# Shaping a nanobody against prefoldin subunit beta

A helical surface crowded with charges poses an awkward chemical problem. Glutamates, lysines and arginines are comfortable in water, and a binder that covers them must replace the interactions they lose, while the leucines between them call for nonpolar partners. The site on prefoldin subunit beta from Thermofilaceae presented this mixture to a 124-residue nanobody.

Target sequence: MSVDQQTIAKYQQTLEELRAVTLSIQQYRGRLLEIERTLKALEQSQGGFVYRSMGNILIQTPREEVMKELNSEKELLQLRLEEFTKREKLLRERLASLEKQLRSALPTSSGAG

Starting nanobody: ELQLVESGGGLVQAGGSLTVSCAASGRTISDSPMGWSRQAPGKERELVAGIASGGTTKYADSVKGRFTISRDNAKNTLYLQMNSLKPEDTAMYYCAALADIGKVGGSPKFRLYWGQGTQVTVSG

The two are predicted to dock like this:
């Protein structure tokens, strides 16, 4: 495989990874927003219990217990989001570098002919 | 099913050090963000340290510089090294893992797992 073919393959692989990471980031942000809205609603609630969906059943759970679990999920999910955001930045920098290499190595617009 | 078992708690003098461990079984934890939470009598449970799958860590202000979270993926085990311990660090310490349990409509679904805890008591 030529150096140009290796660079094109790395570019495509990196682009595929970036697409997957970007989708994951969007999904994690969506879940974080849902958690934040749920916590706000629970803070404004005066009931001692709420119902949690666990599969196809609803389980009565103390409000404070649900809030503690949601805060823990929020903190761990934020950490995962921070990690994925760093990965996204690195992948974008790698794509920019590979694109620069491809422009330098493939003079198709300037013509070797 | 993921199971988490903490160990290594005990009695230690103020200023001392202690390492607690969390052994995971039933599935690998290498892709899971994990953390340590603690709960003292009469207080709310507090996440004191977290570690993402790629090694990014986060600490509560109350333990920064004194506690270190780490994981050993080959042993499927999470650790918390606690140095310069203070009486206010006395608590039940719980291991937590946020596991990816599949997808619904292409979206990842997560479940938060907890261990039963290990007691750390700091005297003096």
């Amino acid at each position: 495989m030529s150096v140009d073919q290796q660079t094109i393959a790395k570019y495509q692989q990196t682009l595929e990874e970036l697409r997957a990471v970007t989708l994951s980031i969007q999904q994690y942000r969506g879940r974080l927003l849902e958690i934040e809205r749920t916590l706000k609603a629970l803070e404004q609630s005066q009931g001692g219990f709420v119902y949690r969906s666990m599969g196809n059943i609803l389980i009565q759970t103390p409000r404070e217990e649900v809030m503690k679990e949601l805060n823990s999920e929020k903190e761990l999910l934020q950490l995962r989001l921070e990690e994925f955001t760093k990965r996204e930045k690195l992948l974008r920098e790698r794509l920019a570098s590979l694109e620069k290499q491809l422009r330098s190595a493939l003079p198709t617009s300037s013509g070797a002919g | 099913e993921l199971q988490l078992v903490e160990s290594g708690g005990g009695l230690v003098q103020a200023g001392g050090s202690l390492t607690v461990s969390c052994a995971a079984s039933g599935r690998t934890i290498s892709d899971s963000p994990m953390g340590w939470s603690r709960q003292a009598p009469g207080k709310e449970r507090e996440l004191v340290a977290g570690i993402a799958s790629g090694g990014t860590t986060k600490y509560a202000d109350s333990v920064k510089g004194r506690f270190t979270i780490s994981r050993d993926n080959a042993k499927n085990t999470l650790y918390l090294q606690m140095n310069s311990l203070k009486p206010e660090d006395t608590a039940m310490y719980y291991c937590a893992a946020l596991a990816d349990i599949g997808k619904v409509g292409g979206s990842p679904k997560f479940r938060l797992y907890w261990g039963q805890g290990t007691q750390v008591t700091v005297s003096g």

Residues are numbered sequentially along each chain, without an antibody numbering scheme. Every structure and outcome here came from computer prediction, and none was measured in a lab.

In the starting design, the binder's CDR1 loop lay against target Arg80, CDR2 gathered around target Leu79 and Glu83, and CDR3 covered target Leu76 and Leu77 and reached across to Gln27 and Tyr28. Each variant made one substitution in the current lead, the best design up to that point, and was compared with it.

Variant 1. The S107I variant, modelled in complex with the target, was seemingly no different as a binder. Ser107 in CDR3 had only grazed target Gln27, and isoleucine made similarly faint contact with target Glu34. Neither side chain appeared to contribute much, and the starting design remained the current lead.

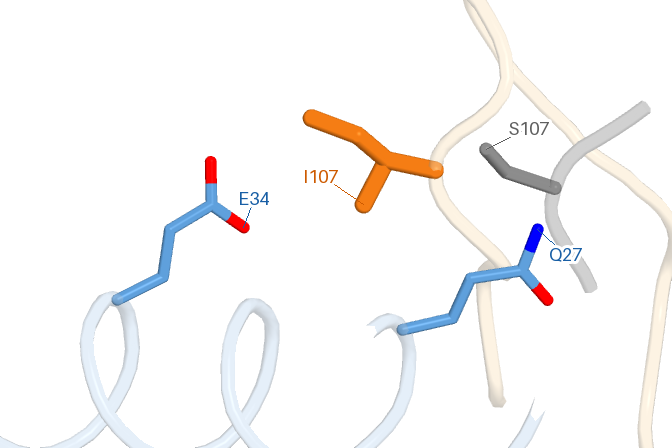
S107I is shown with the old side chain in gray, the new one in orange, and target Gln27 and Glu34 in blue. Throughout, dashed lines are the polar contacts of just the one model drawn; the text goes by what most predictions agree on, which may be fewer bonds.

Variant 2. One would expect the G54R variant to bind more tightly than the current lead. Gly54 in CDR2 had offered a backbone hydrogen bond to target Glu83. Arginine kept that bond, packed against target Glu83 and Arg87, and formed a salt bridge with target Glu17. These gains presumably outweighed repulsion from the nearby positive charge of Arg87. G54R was carried forward.

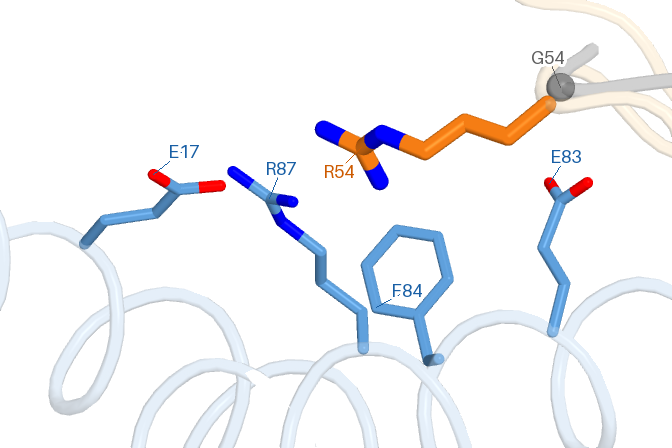
G54R is shown with target Glu17, Glu83, Phe84 and Arg87.

Variant 3. Predicted binding after L98N was greatly reduced. Leu98 in CDR3 had nestled against target Glu73, Leu76 and Leu77. Asparagine kept only the packing with Leu76, although its backbone gained a hydrogen bond to target Arg80. A polar amide was probably a poor partner for the target's leucines, and the binder kept Leu98.

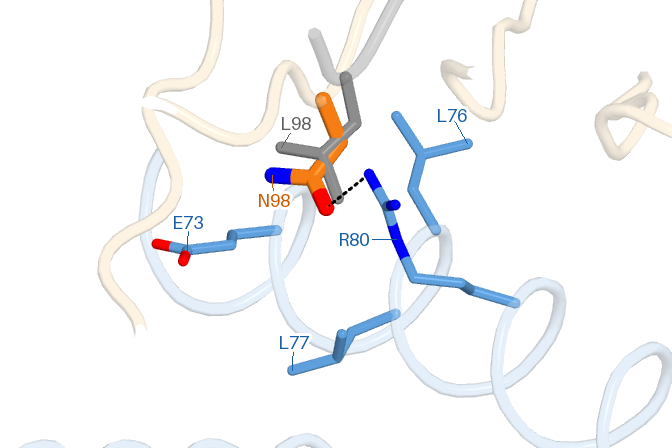
L98N is shown with target Glu73, Leu76, Leu77 and Arg80.

Variant 4. In the modelled complex, the T57V variant seemed to bind about as well as the current lead. Thr57 in CDR2 had just brushed target Leu79, and valine made no consistent contact. Trading a hydroxyl for a methyl group apparently mattered little at the margin of the interface, and the substitution was not kept.

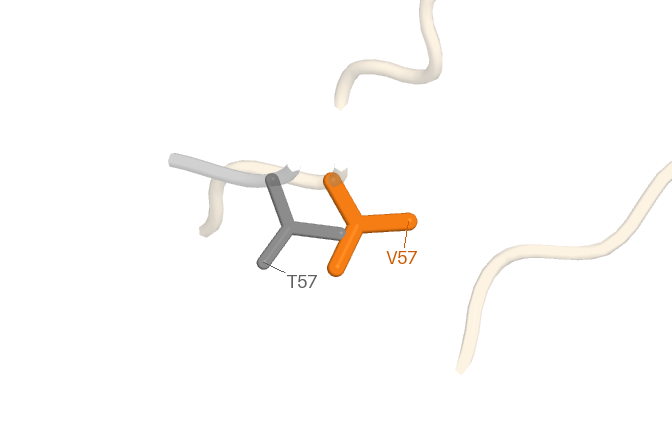
T57V is shown with no target residue close enough to draw.

Variant 5. The G50H variant would be expected to bind far more weakly than the current lead. Gly50 in CDR2 had made glancing contact with target Leu79, and with histidine there the binder could not be placed reliably. A ring may not have fitted where glycine had only a hydrogen, but there were no dependable contacts to confirm this. Gly50 stayed.

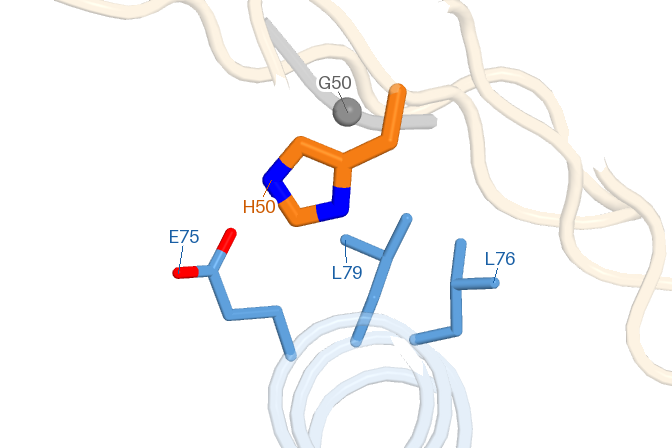
G50H is shown with target Glu75, Leu76 and Leu79.

Variant 6. Binding after T56K was computed to be reduced. In the current lead, Thr56 of CDR2 packed against target Glu82 and Glu83 and hydrogen-bonded to Glu83 through both backbone and side chain. Lysine instead formed a salt bridge with Glu82 and came close to the like charge of target Lys86. Elsewhere, binder Gly55 lost its bond to target Glu83, while binder Lys58 and Asp100 gained salt bridges to target Glu75 and Arg80, respectively. The new charge pairs apparently did not repay the lost hydrogen bonds, and Thr56 was retained.

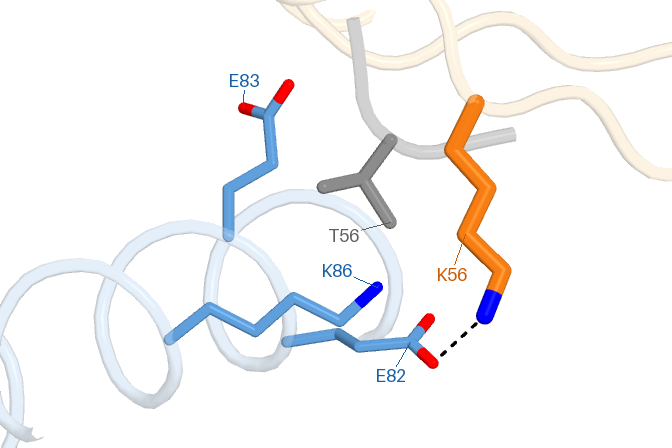
T56K is shown with target Glu82, Glu83 and Lys86.

Variant 7. The A52S variant, as modelled, appeared to be a much weaker binder. Ala52 in CDR2 had rested against target Leu79 and Glu83. Serine preserved both contacts and added a hydrogen bond to Glu83, and binder Lys58 paired with target Glu75. However, binder Gly55 lost its bond to Glu83, and binder Leu112 left target Ser72. The hydroxyl may have disturbed a closely fitted loop, though the contacts did not explain so large a drop. Alanine stayed.

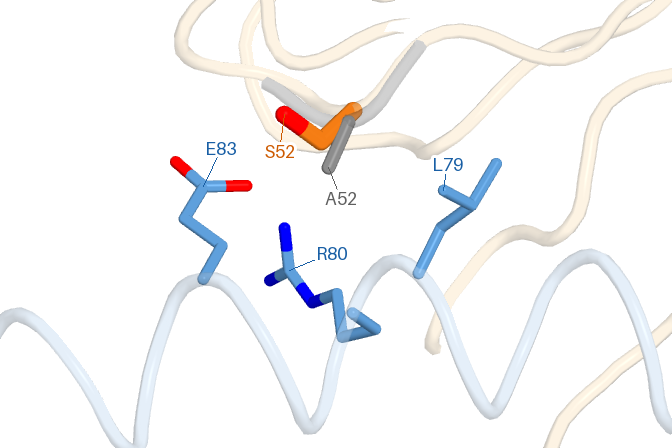
A52S is shown with target Leu79, Arg80 and Glu83.

Variant 8. One would expect much weaker binding from the F110I variant than from the current lead. Phe110 in CDR3 had packed against target Tyr28 and Leu77, whereas isoleucine only skimmed these residues and target Glu73 and Arg80. The shorter, branched side chain probably lacked the reach to engage them. A new backbone bond from binder Leu98 to target Arg80 did not compensate, and the variant was set aside.

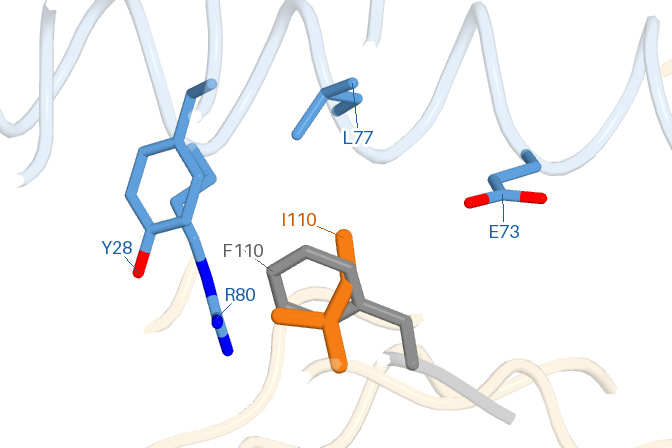
F110I is shown with target Tyr28, Glu73, Leu77 and Arg80.

Variant 9. Predicted binding after F110K fell steeply. With lysine replacing the ring that had lain against target Tyr28 and Leu77, no trustworthy arrangement of the complex emerged. A positive charge may have been unwelcome beside those residues and near target Arg80, but that remained conjecture. The current lead was unchanged.

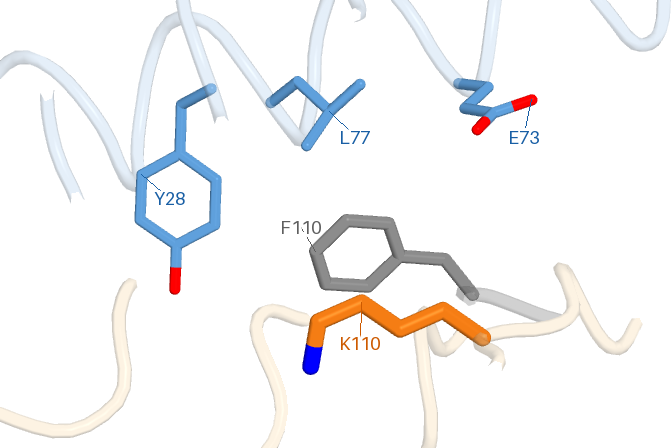
F110K is shown with target Tyr28, Glu73 and Leu77.

Variant 10. Modelled with the target, the L98F variant seemed a far weaker binder. Leucine had fitted against target Glu73, Leu76 and Leu77, but phenylalanine left the binder's position uncertain. Together with L98N, this suggested that the position needed a particular shape as well as nonpolar character. Leu98 stayed.

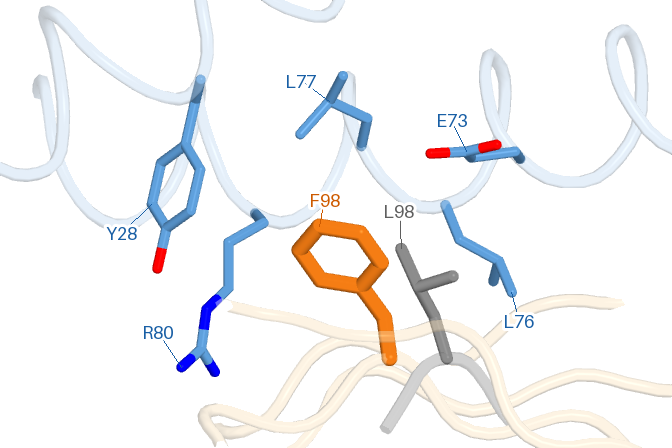
L98F is shown with target Tyr28, Glu73, Leu76, Leu77 and Arg80.

Variant 11. Compared with the current lead, the R54N variant would be expected to bind more weakly. Asparagine still packed against target Glu83, but gave up the salt bridge to target Glu17 and the contact with target Arg87. The backbone bonds from binder positions 54 and 55 to Glu83 also disappeared. A short, neutral side chain seemingly could not stand in for arginine, which was kept.

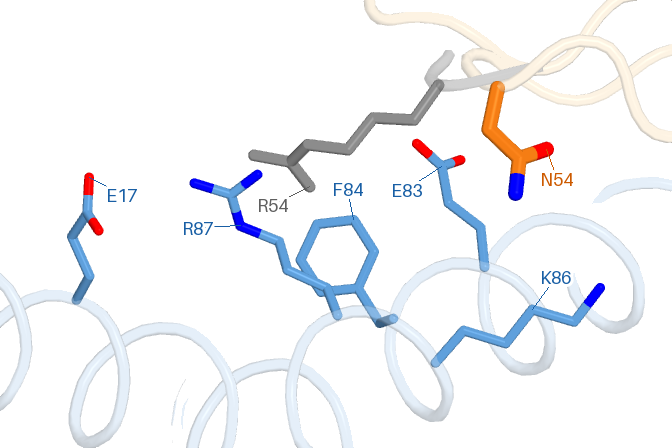
R54N is shown with target Glu17, Glu83, Phe84, Lys86 and Arg87.

Variant 12. Binding after P33V was predicted to improve. Pro33 in CDR1 had contacted target Leu76 and Arg80. Valine held both and added target Leu79, while binder Phe110 gained packing against Arg80. The small, branched hydrocarbon probably covered the target's leucines more completely. P33V joined G54R in the current lead.

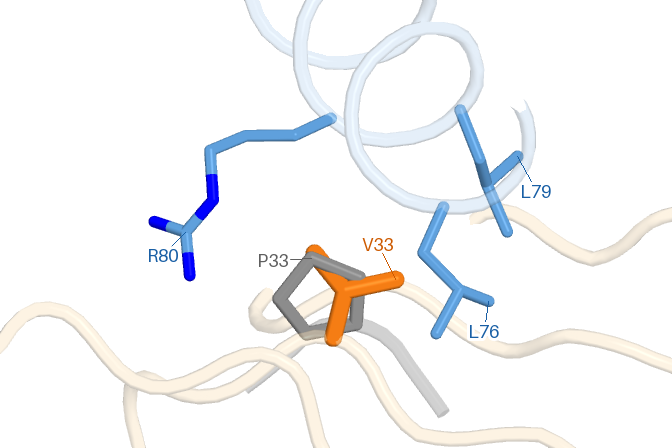
P33V is shown with target Leu76, Leu79 and Arg80.

Variant 13. The V33R variant looked like a much weaker binder when modelled. Valine had sat against target Leu76, Leu79 and Arg80, and arginine yielded no reliable binding geometry. A long, positive side chain was plausibly too bulky for the spot and repelled by Arg80. Val33 was retained.

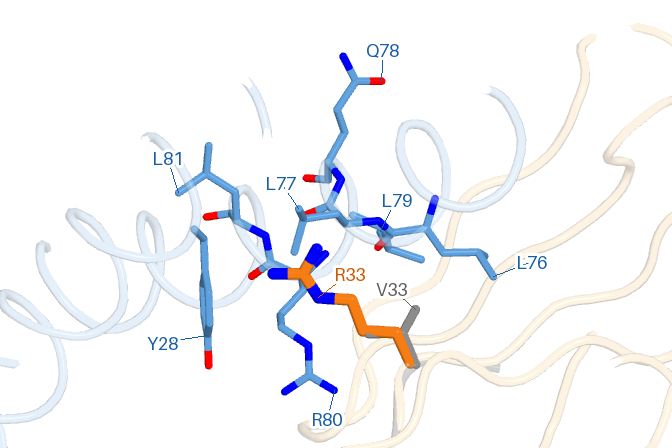
V33R is laid onto the earlier design's pose, with target residues including Leu76, Leu79 and Arg80.

Variant 14. One would expect the R54K variant to bind far less tightly than the current lead. Lysine preserved the charge and the backbone bond to target Glu83, but lost the salt bridge to target Glu17 and the packing against Glu83 and Arg87. Binder Gly55 and Thr56 also lost their hydrogen bonds to Glu83, and extra CDR3 packing did not make up for it. Charge alone was evidently insufficient, perhaps because arginine's longer reach and flat tip helped seat the whole loop. Arg54 stayed.

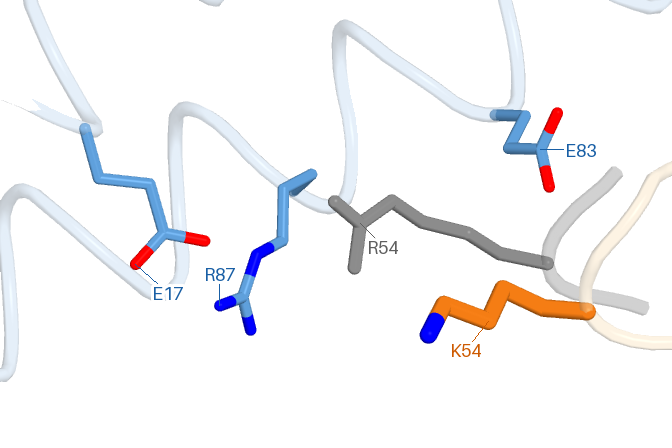
R54K is shown with target Glu17, Glu83 and Arg87.

Variant 15. Computed binding after R54H was reduced. Histidine packed against target Glu83 and bonded to it through backbone and side chain, but lacked arginine's contacts with target Glu17 and Arg87. Binder Gly55 and Thr56 lost their backbone bonds to Glu83, and binder Val33 lost target Leu76, although the framework gained contact with target Lys68. This again suggested that Arg54 supported its neighbours, and it was kept.

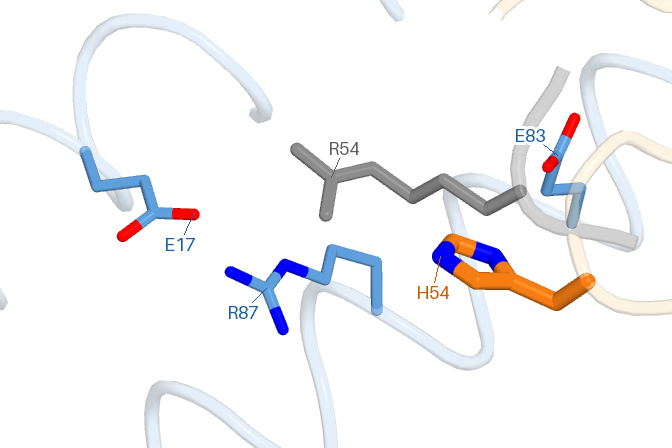
R54H is shown with target Glu17, Glu83 and Arg87.

Variant 16. The F110Q variant, modelled in complex with the target, was seemingly a stronger binder. Phe110 had been packing against target Tyr28, Leu77 and Arg80. Glutamine kept Tyr28, gave up Leu77 and hydrogen-bonded to Arg80, while binder Leu112 gained contact with target Glu73. An aromatic ring was therefore not essential. Glutamine may have suited this partly polar spot because it reached further than isoleucine and, unlike lysine, was neutral and could accept a hydrogen bond. F110Q was carried forward.

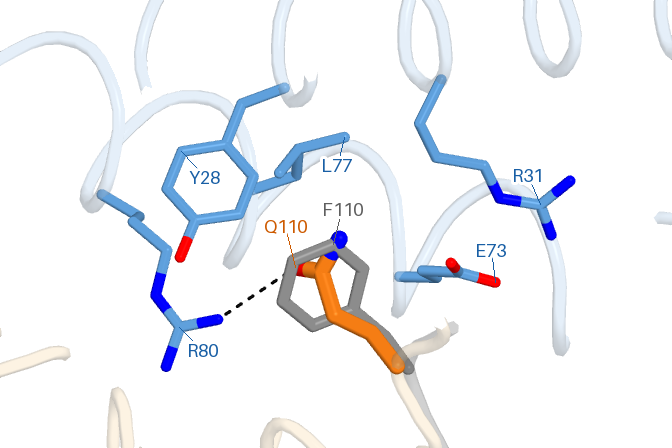
F110Q is shown with target Tyr28, Arg31, Glu73, Leu77 and Arg80.

Variant 17. The G55N variant would be expected to bind more weakly than the current lead. Gly55 in CDR2 had made a backbone hydrogen bond to target Glu83. With asparagine, the backbone bonded to target Lys86 instead, and binder Gln110 lost its packing against target Tyr28. Glycine's flexibility may have allowed the loop to curl around Glu83, and it was retained.

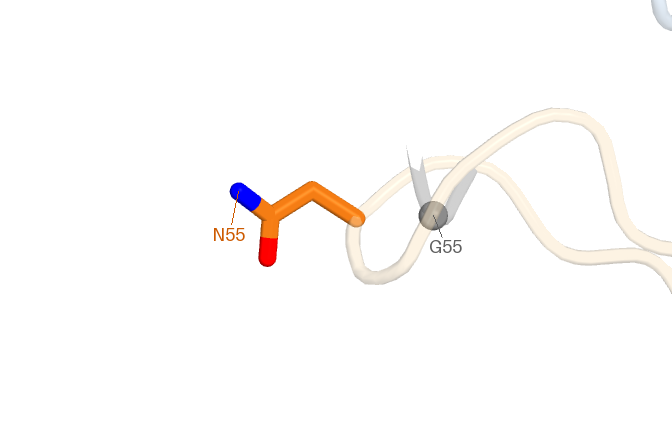
G55N is shown with the old binder laid onto the new pose and no target residue close enough to draw.

Variant 18. Predicted binding after L98M was sharply reduced. Methionine kept leucine's packing against target Glu73, Leu76 and Leu77 and its backbone bond to target Arg80, and even added packing with Arg80. Elsewhere, binder Gln110 lost contact with target Tyr28, and framework Trp114 lost a hydrogen bond to target Glu69. The longer side chain may have shifted CDR3, though the contacts only partly explained the size of the loss. Leu98 stayed.

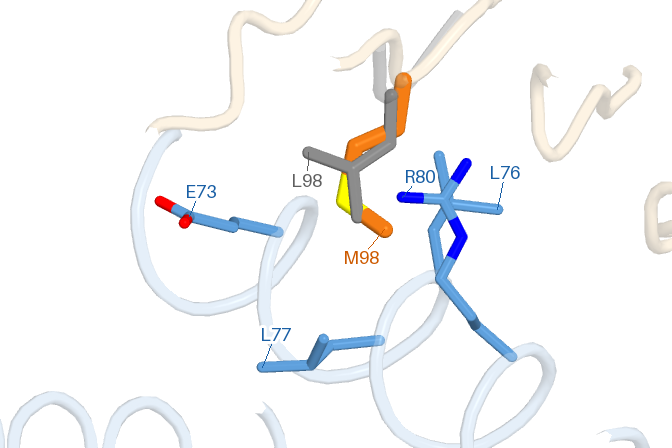
L98M is shown with target Glu73, Leu76, Leu77 and Arg80.

The best design overall was variant 16, which combined P33V, G54R and F110Q. It was predicted to bind far better than the starting nanobody, and its interface was modelled with confidence.

Final nanobody: ELQLVESGGGLVQAGGSLTVSCAASGRTISDSVMGWSRQAPGKERELVAGIASRGTTKYADSVKGRFTISRDNAKNTLYLQMNSLKPEDTAMYYCAALADIGKVGGSPKQRLYWGQGTQVTVSG

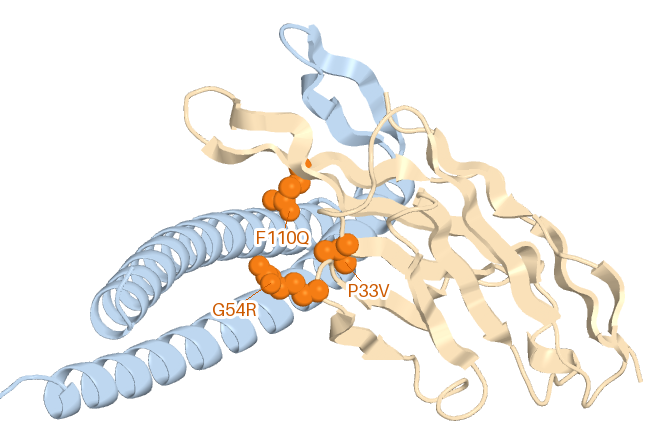
The whole final complex is shown with the target in pale blue, the binder in pale orange, and the side chains that differ from the start as orange spheres.

The predictions favored a binder that covered the target's Leu76, Leu77 and Leu79 with closely fitted aliphatic side chains, namely valine at binder position 33 and leucine at 98. Around target Glu83, they favored a CDR2 loop that supplied hydrogen bonds from Ser53, Arg54, Gly55 and Thr56, with a small alanine at 52 and the arginine extending to target Glu17. Target Arg80 was the other polar anchor, held by the backbones of binder Asp31 and Leu98, a salt bridge from binder Asp100, and the neutral amide of binder Gln110, which also lay against target Tyr28.

The substitutions tried at the binder's peripheral positions 57 and 107 made little difference. The predictions argued against larger side chains at 50, 52 and 55, positive charges at 33, 56 and 110, and even conservative replacements for Arg54 or Leu98. On this charged surface, they favored a new salt bridge or hydrogen bond only when the leucines remained well covered and the bonds around target Glu83 stayed intact.